# Shaping a minibinder against a MIP18 family-like protein

Our target is a MIP18 family-like domain-containing protein from Burkholderiales.

Target sequence: MNESRAAAFARIPYEGPPEWREPVLNALARVVDPEIALTIVDVGLVYGVRLQDRIAAILLTTTSAACPLADSIADDVESELMQVLPAGWAVDLELTWTPEWTPERMSPAARKFMGW

Starting binder: GPADSRLAEELQARLMASPERRREYVRRLYRALAGKDIPDAELERHLAKFSTPSNFSMLYDEIKYDARQARAQ

The two are predicted to dock like this:
């Protein structure tokens, strides 16, 4: 399981202090897309993470441009990150569909659950 | 959205067809949320409830609740 998580994390661009990469990605991996019932990391909704100037900027997508980001996802991302980030940090969520999400963005474990 | 619904239906069908996929799914979801492995007794309790696709959202909510309780402790 740790190797499968590492594979999912390896696909997420990260800019920031190296010691914060794993705690931040673990926090994001605790957020579940409630419609699909997989974590947002496994679905491939996290396009990037940047920790700079006490801002954790999270670039997110949805599986279709016609689908808004669920309120629960946005709320959970902020809540989980605030639990791991140092005092004085803020979370900034940005939603994009460029590039468009495709099933190839799903983690190896998620693709295995689908039988792909 | 329509893509989300298709993914959810596909996942549910695969889990209903494969006891090993169900086991791995529950373990992975619980580990992600709790930060620790699901106890065998809790795993078997959740697996026993995978009887129809119509119960999937309830089963997911129960796993999520248990995992978050375990993390808090």

Every structure and binding outcome here is computed, not measured.

## Along the binder's second helix

We begin with p.Val26Ile, at a valine with no steady target contact. With this change, the binder's predicted hold loosens sharply, so the starting design remains our baseline. The variant cannot be placed confidently on the target, and the contacts don't say why.

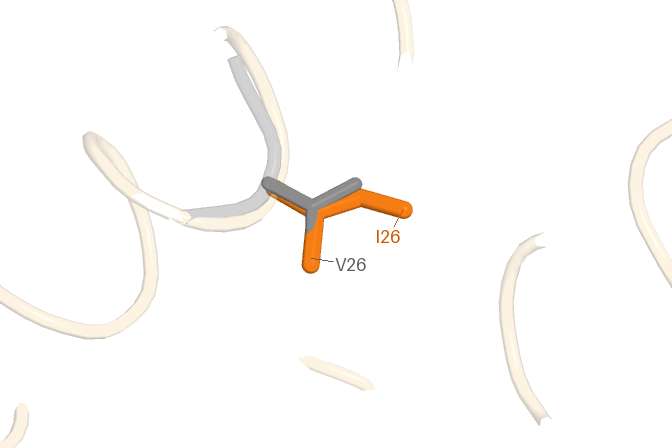
Here p.Val26Ile is laid onto the earlier pose, old side chain gray and new orange; target residues, blue elsewhere, are too distant to appear. Only one of the repeated predictions is pictured each time, with dashes for its possible hydrogen bonds; a bond that most other predictions lack is treated as absent in the text.

Now take p.Arg31Pro, replacing an arginine near the target's similarly charged Arg5. Applied to the baseline, it is predicted to disfavor binding strongly. Proline only grazes that residue, and binder Phe56 loses target Ala37. Proline lacks the amide hydrogen a helix needs, so it probably distorts this one.

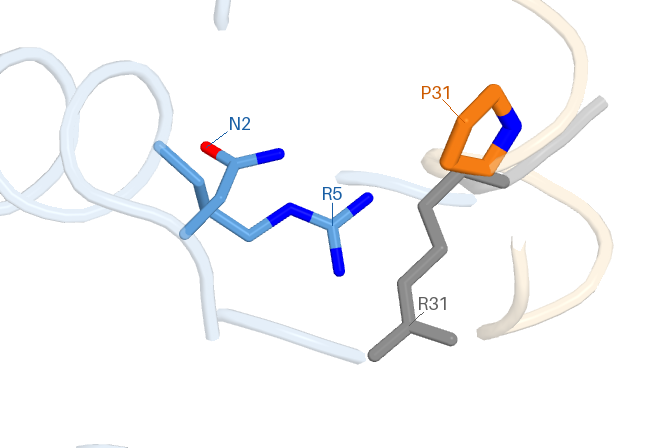
This is p.Arg31Pro beside target Asn2 and Arg5.

Next come p.Ala8Gly, p.Glu9Arg and p.Arg28Tyr together. Binder Ala8 brushes target Glu35 and Ile36, and the glutamate has no steady partner. Binder Arg28 hydrogen-bonds to target Ser4, forms a salt bridge with Asp42 and rests against Ala109 and Phe113. This mutant is expected to bind more avidly, and becomes our baseline.

The tyrosine lies against target Leu38, Asp42 and Phe113, hydrogen-bonding to Asp42 and to Thr39, including its backbone. A ring with a polar tip plausibly suits this partly greasy, partly polar patch, though we cannot separate the three changes.

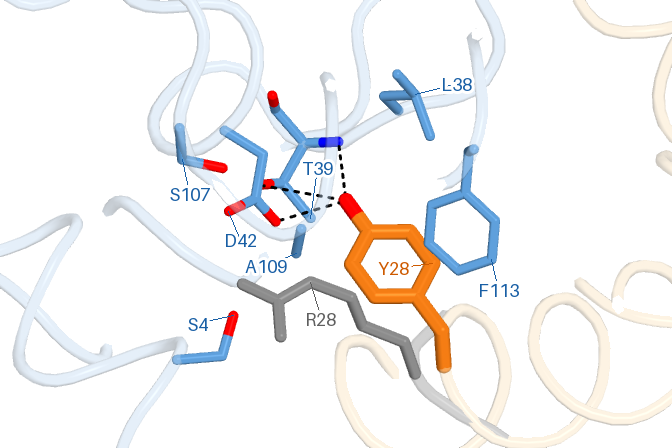
We see p.Arg28Tyr among target Ser4, Leu38, Thr39, Asp42 and Phe113.

Consider p.Pro2Asp, p.Tyr28Arg and p.Ala32Arg. The proline rests on target Ala37, the tyrosine fills the patch we just met, and the alanine skims target Ala29, Arg30 and Thr39. The computed result is much weaker binding, and we keep the baseline. No reliable pose emerges. Since the starting binder docked with Arg28, that reversal alone seems an incomplete explanation.

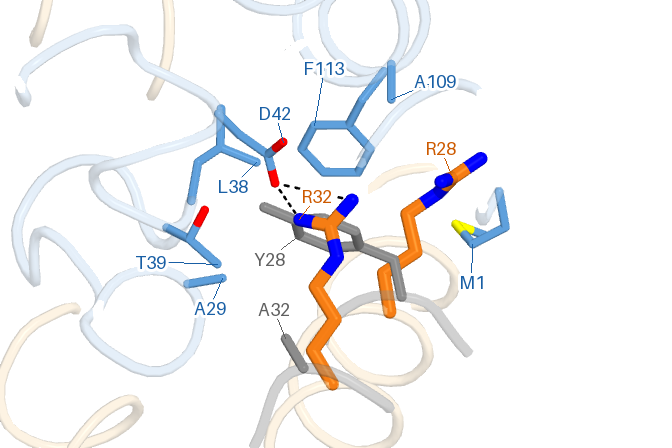
Here are p.Tyr28Arg and p.Ala32Arg with target Ala29, Thr39, Asp42 and Phe113.

## The hydrophobic contacts and their edges

Now we combine p.Ser5His, p.Tyr25Val and p.Leu33Met. The serine hydrogen-bonds to target Glu35; the tyrosine bonds to the target's Ala37 backbone and touches Leu38 and Phe113; the leucine meets target Arg30 and Val32. The modelled hold is essentially unchanged, and the baseline stays.

Histidine finds no steady partner, valine keeps only target Phe113, and methionine only target Val32. But the pose shifts, and new contacts, such as binder Leu11 with target Ile36, may compensate.

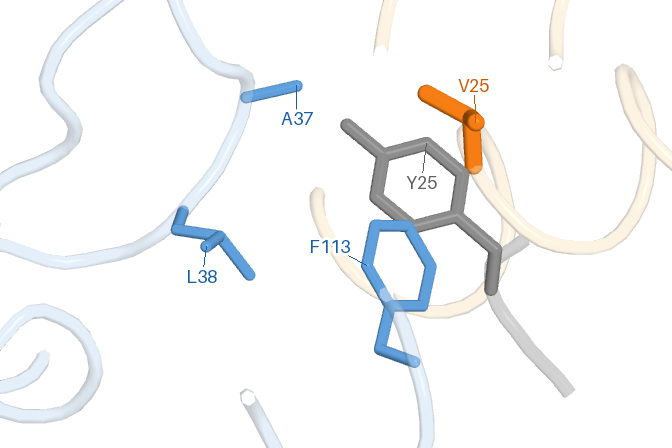
This is p.Tyr25Val with target Ala37, Leu38 and Phe113.

What about p.Glu10Asp, p.Leu11Phe and p.Leu29Val? Binder Glu10 leans on target Met114, binder Leu11 on target Ala37, Leu38, Phe113 and Met114, and binder Leu29 just reaches target Val32. Applied to the baseline, the set is predicted to disfavor binding. Phenylalanine keeps the same partners and valine stays marginal, while the shorter aspartate nearly loses target Met114. Either lost reach or added bulk could be responsible.

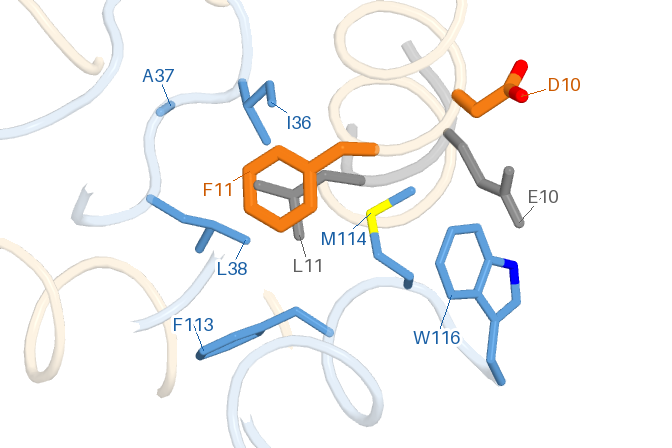
We see p.Leu11Phe and p.Glu10Asp near target Leu38, Phe113 and Met114.

With p.Arg71Asp, we replace an arginine lying against target Arg30 despite their shared charge. This mutant is expected to bind less avidly than the baseline. Aspartate makes no steady contact. It is probably too short to benefit from its opposite charge, and it gives up the long chain's packing.

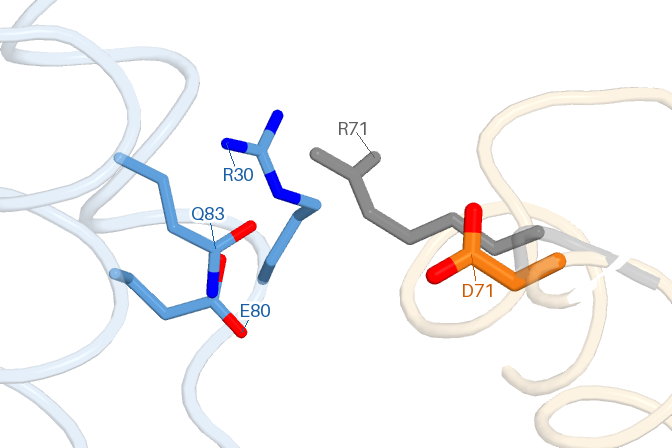
Here is p.Arg71Asp with target Arg30, Glu80 and Gln83.

At the binder's other end, p.Pro2Phe replaces the proline resting on target Ala37. Computed binding is about the same, so we keep proline. Phenylalanine touches target Ile36 and Ala37, and its backbone hydrogen-bonds to that of target Pro34. Extra contacts need not improve a prediction.

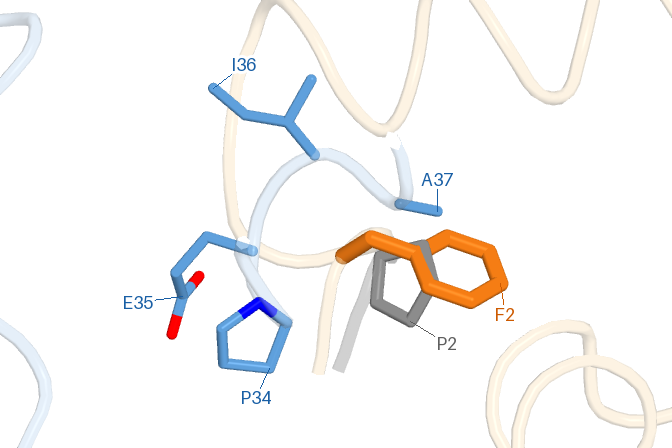
This is p.Pro2Phe beside target Pro34, Glu35, Ile36 and Ala37.

## The patch around target Asp42 and Phe113

Now p.Tyr28Ile, on its own, replaces the ring that meets target Leu38, Thr39, Asp42 and Phe113. The predicted hold loosens greatly. Of those partners, isoleucine retains only Phe113, suggesting that the tyrosine's reach and hydrogen bonds matter.

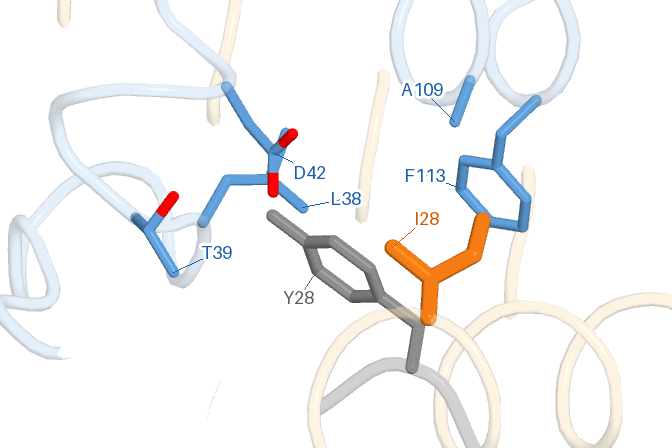
We see p.Tyr28Ile with target Leu38, Thr39, Asp42 and Phe113.

At that same tyrosine, p.Tyr28Met offers a long, flexible chain. Applied to the baseline, it disfavors predicted binding. Methionine also keeps only target Phe113; flexibility apparently cannot replace the ring and its hydroxyl.

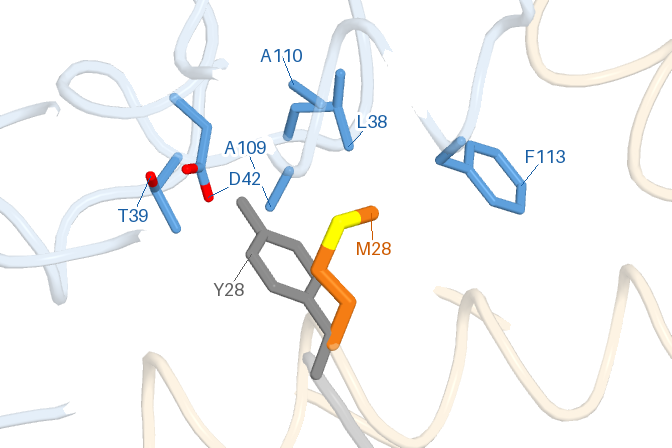
Here is p.Tyr28Met among target Leu38, Thr39, Asp42 and Phe113.

Another design joins p.Gly1Tyr, p.Leu7Met and p.Tyr28Leu. The glycine grazes target Pro34 and Glu35, the leucine nestles among target Ile36, Trp101, Met114 and Trp116, and binder Tyr28 occupies its usual patch. This mutant is expected to bind far less avidly.

Binder Tyr1 finds no steady partner, and the methionine trades target Met114 for Val43 and Met106. Binder Leu28 keeps target Leu38 and Phe113 without the hydrogen bonds. That loss fits the single substitutions, although the other changes may contribute.

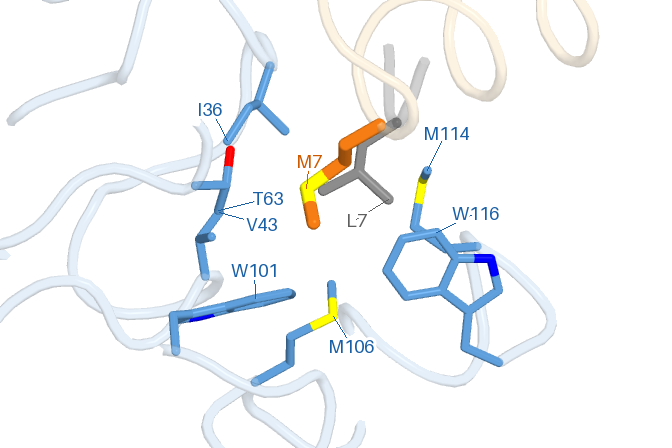
This is p.Leu7Met with target Ile36, Val43, Trp101, Met106, Met114 and Trp116.

## Where the binder's fourth and second helices meet the target

Turn to p.Tyr60Val, at a tyrosine lying against target Val32 and Ala37. The computation gives tighter binding, and this becomes our baseline. Valine keeps only target Ala37, while binder Gly1 regains a backbone hydrogen bond to target Glu35. Perhaps the smaller side chain lets the binder settle differently; the local contacts alone don't explain the gain.

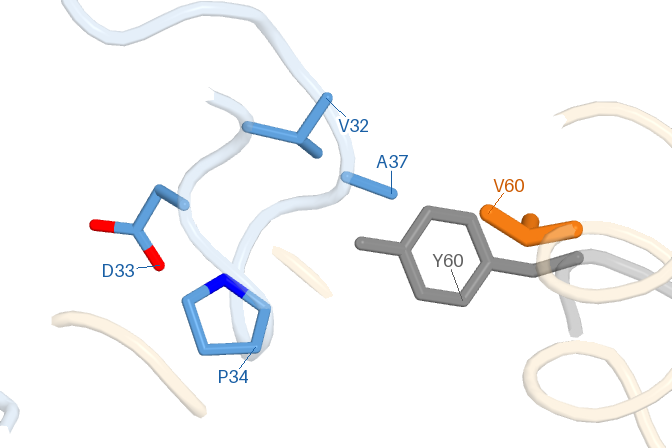
We see p.Tyr60Val near target Val32, Asp33, Pro34 and Ala37.

With p.Arg21Lys, at an arginine that only skims target Lys112 and Phe113, the modelled hold hardly moves, and we keep arginine. Lysine makes the same glancing contacts with the same charge, which probably explains the tie.

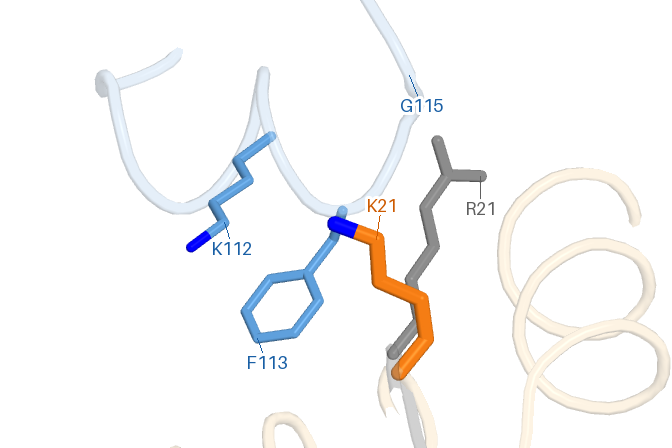
Here is p.Arg21Lys beside target Lys112, Phe113 and Gly115.

Now try p.Arg21Glu, p.Glu24Phe and p.Tyr28Met. Besides that peripheral arginine and the tyrosine bonded to target Thr39 and Asp42, we replace a glutamate that forms a salt bridge with target Lys112 and touches Phe113. Applied to the baseline, these changes are predicted to disfavor binding.

The new glutamate grazes target Phe113, phenylalanine meets target Ala109 and Phe113, and methionine again keeps only the latter. The added hydrophobic contact seemingly fails to repay the lost polar bonds.

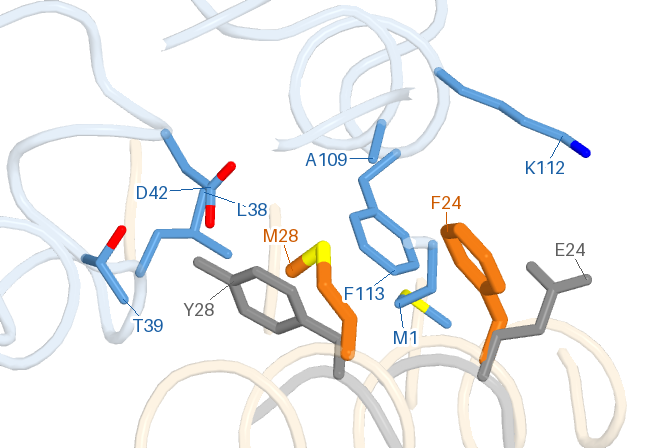
These are p.Tyr28Met and p.Glu24Phe with target Asp42, Ala109, Lys112 and Phe113.

Take p.Ser5Leu, p.Tyr28Arg and p.Ala32Arg. The serine hydrogen-bonds to target Glu35, the tyrosine to target Thr39 and Asp42, and the alanine lightly meets target Ala29, Arg30 and Thr39. Computed binding is far weaker, with no dependable pose. Both designs carrying this arginine pair behave alike, perhaps because it crowds bulk and positive charge near target Arg30.

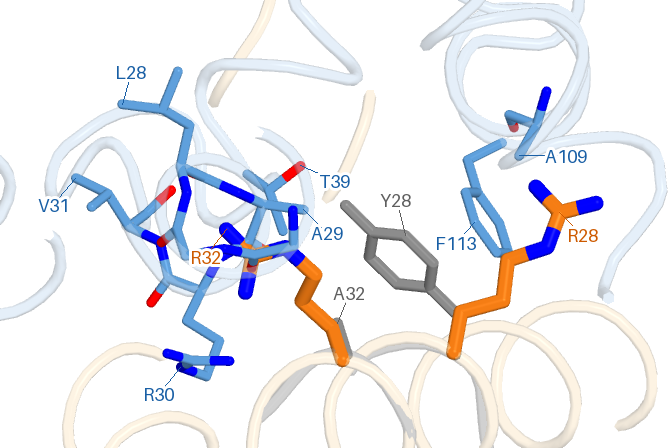
Laid onto the earlier pose, p.Tyr28Arg and p.Ala32Arg appear with target Ala29, Arg30, Thr39 and Phe113.

Consider p.Gly1Ile, p.Leu33Phe and p.Arg71Glu. The glycine's backbone bonds to target Glu35, the leucine meets target Arg30 and Val32, and the arginine touches target Arg30 while hydrogen-bonding to Gln83. The predicted hold loosens sharply. Isoleucine and glutamate find no steady partners, and phenylalanine keeps only target Val32. Lost packing around target Arg30 may contribute, but no change is isolated.

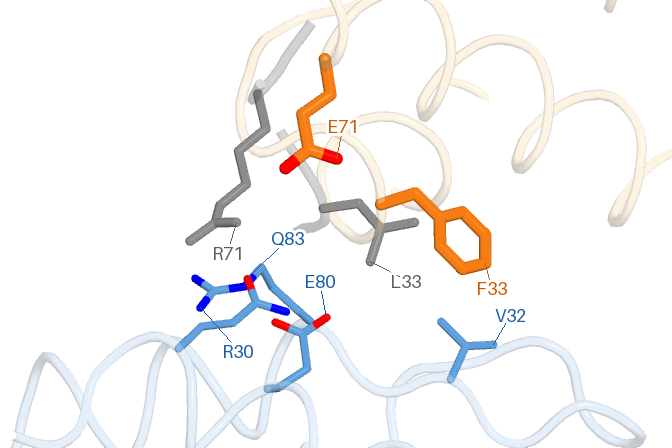
We see p.Leu33Phe and p.Arg71Glu with target Arg30, Val32, Glu80 and Gln83.

## The whole interface

Our best design carries p.Ala8Gly, p.Glu9Arg, p.Arg28Tyr and p.Tyr60Val. Its interface is confidently modelled, and its predicted binding is far better than the starting design's.

Final binder: GPADSRLGRELQARLMASPERRREYVRYLYRALAGKDIPDAELERHLAKFSTPSNFSMLVDEIKYDARQARAQ

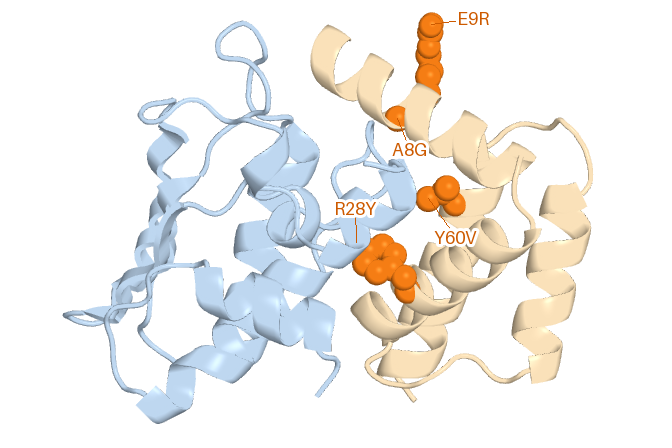
The final complex shows the target pale blue and the binder pale orange, with side chains that differ from the start as orange spheres.

So what does this target want? Most clearly, the predictions favor tyrosine at binder position 28, with a ring for target Leu38 and Phe113 and a hydroxyl for Thr39 and Asp42. They also favor compact valine over tyrosine at binder position 60, and a long arginine at 71.

The favored design keeps binder Leu7 and Leu11 on the hydrophobic surface around target Ile36, Leu38 and Met114, binder Leu33 on target Arg30 and Val32, and binder Glu24 paired with target Lys112, though these were only changed in combinations. Binder positions 2, 5, 21 and 25 show some tolerance.

The predictions argue against purely aliphatic chains at binder position 28, arginines at 28 and 32 together, acids at 71 and proline at 31. And they warn against isoleucine at 26: even a conservative change away from the contacts can be costly.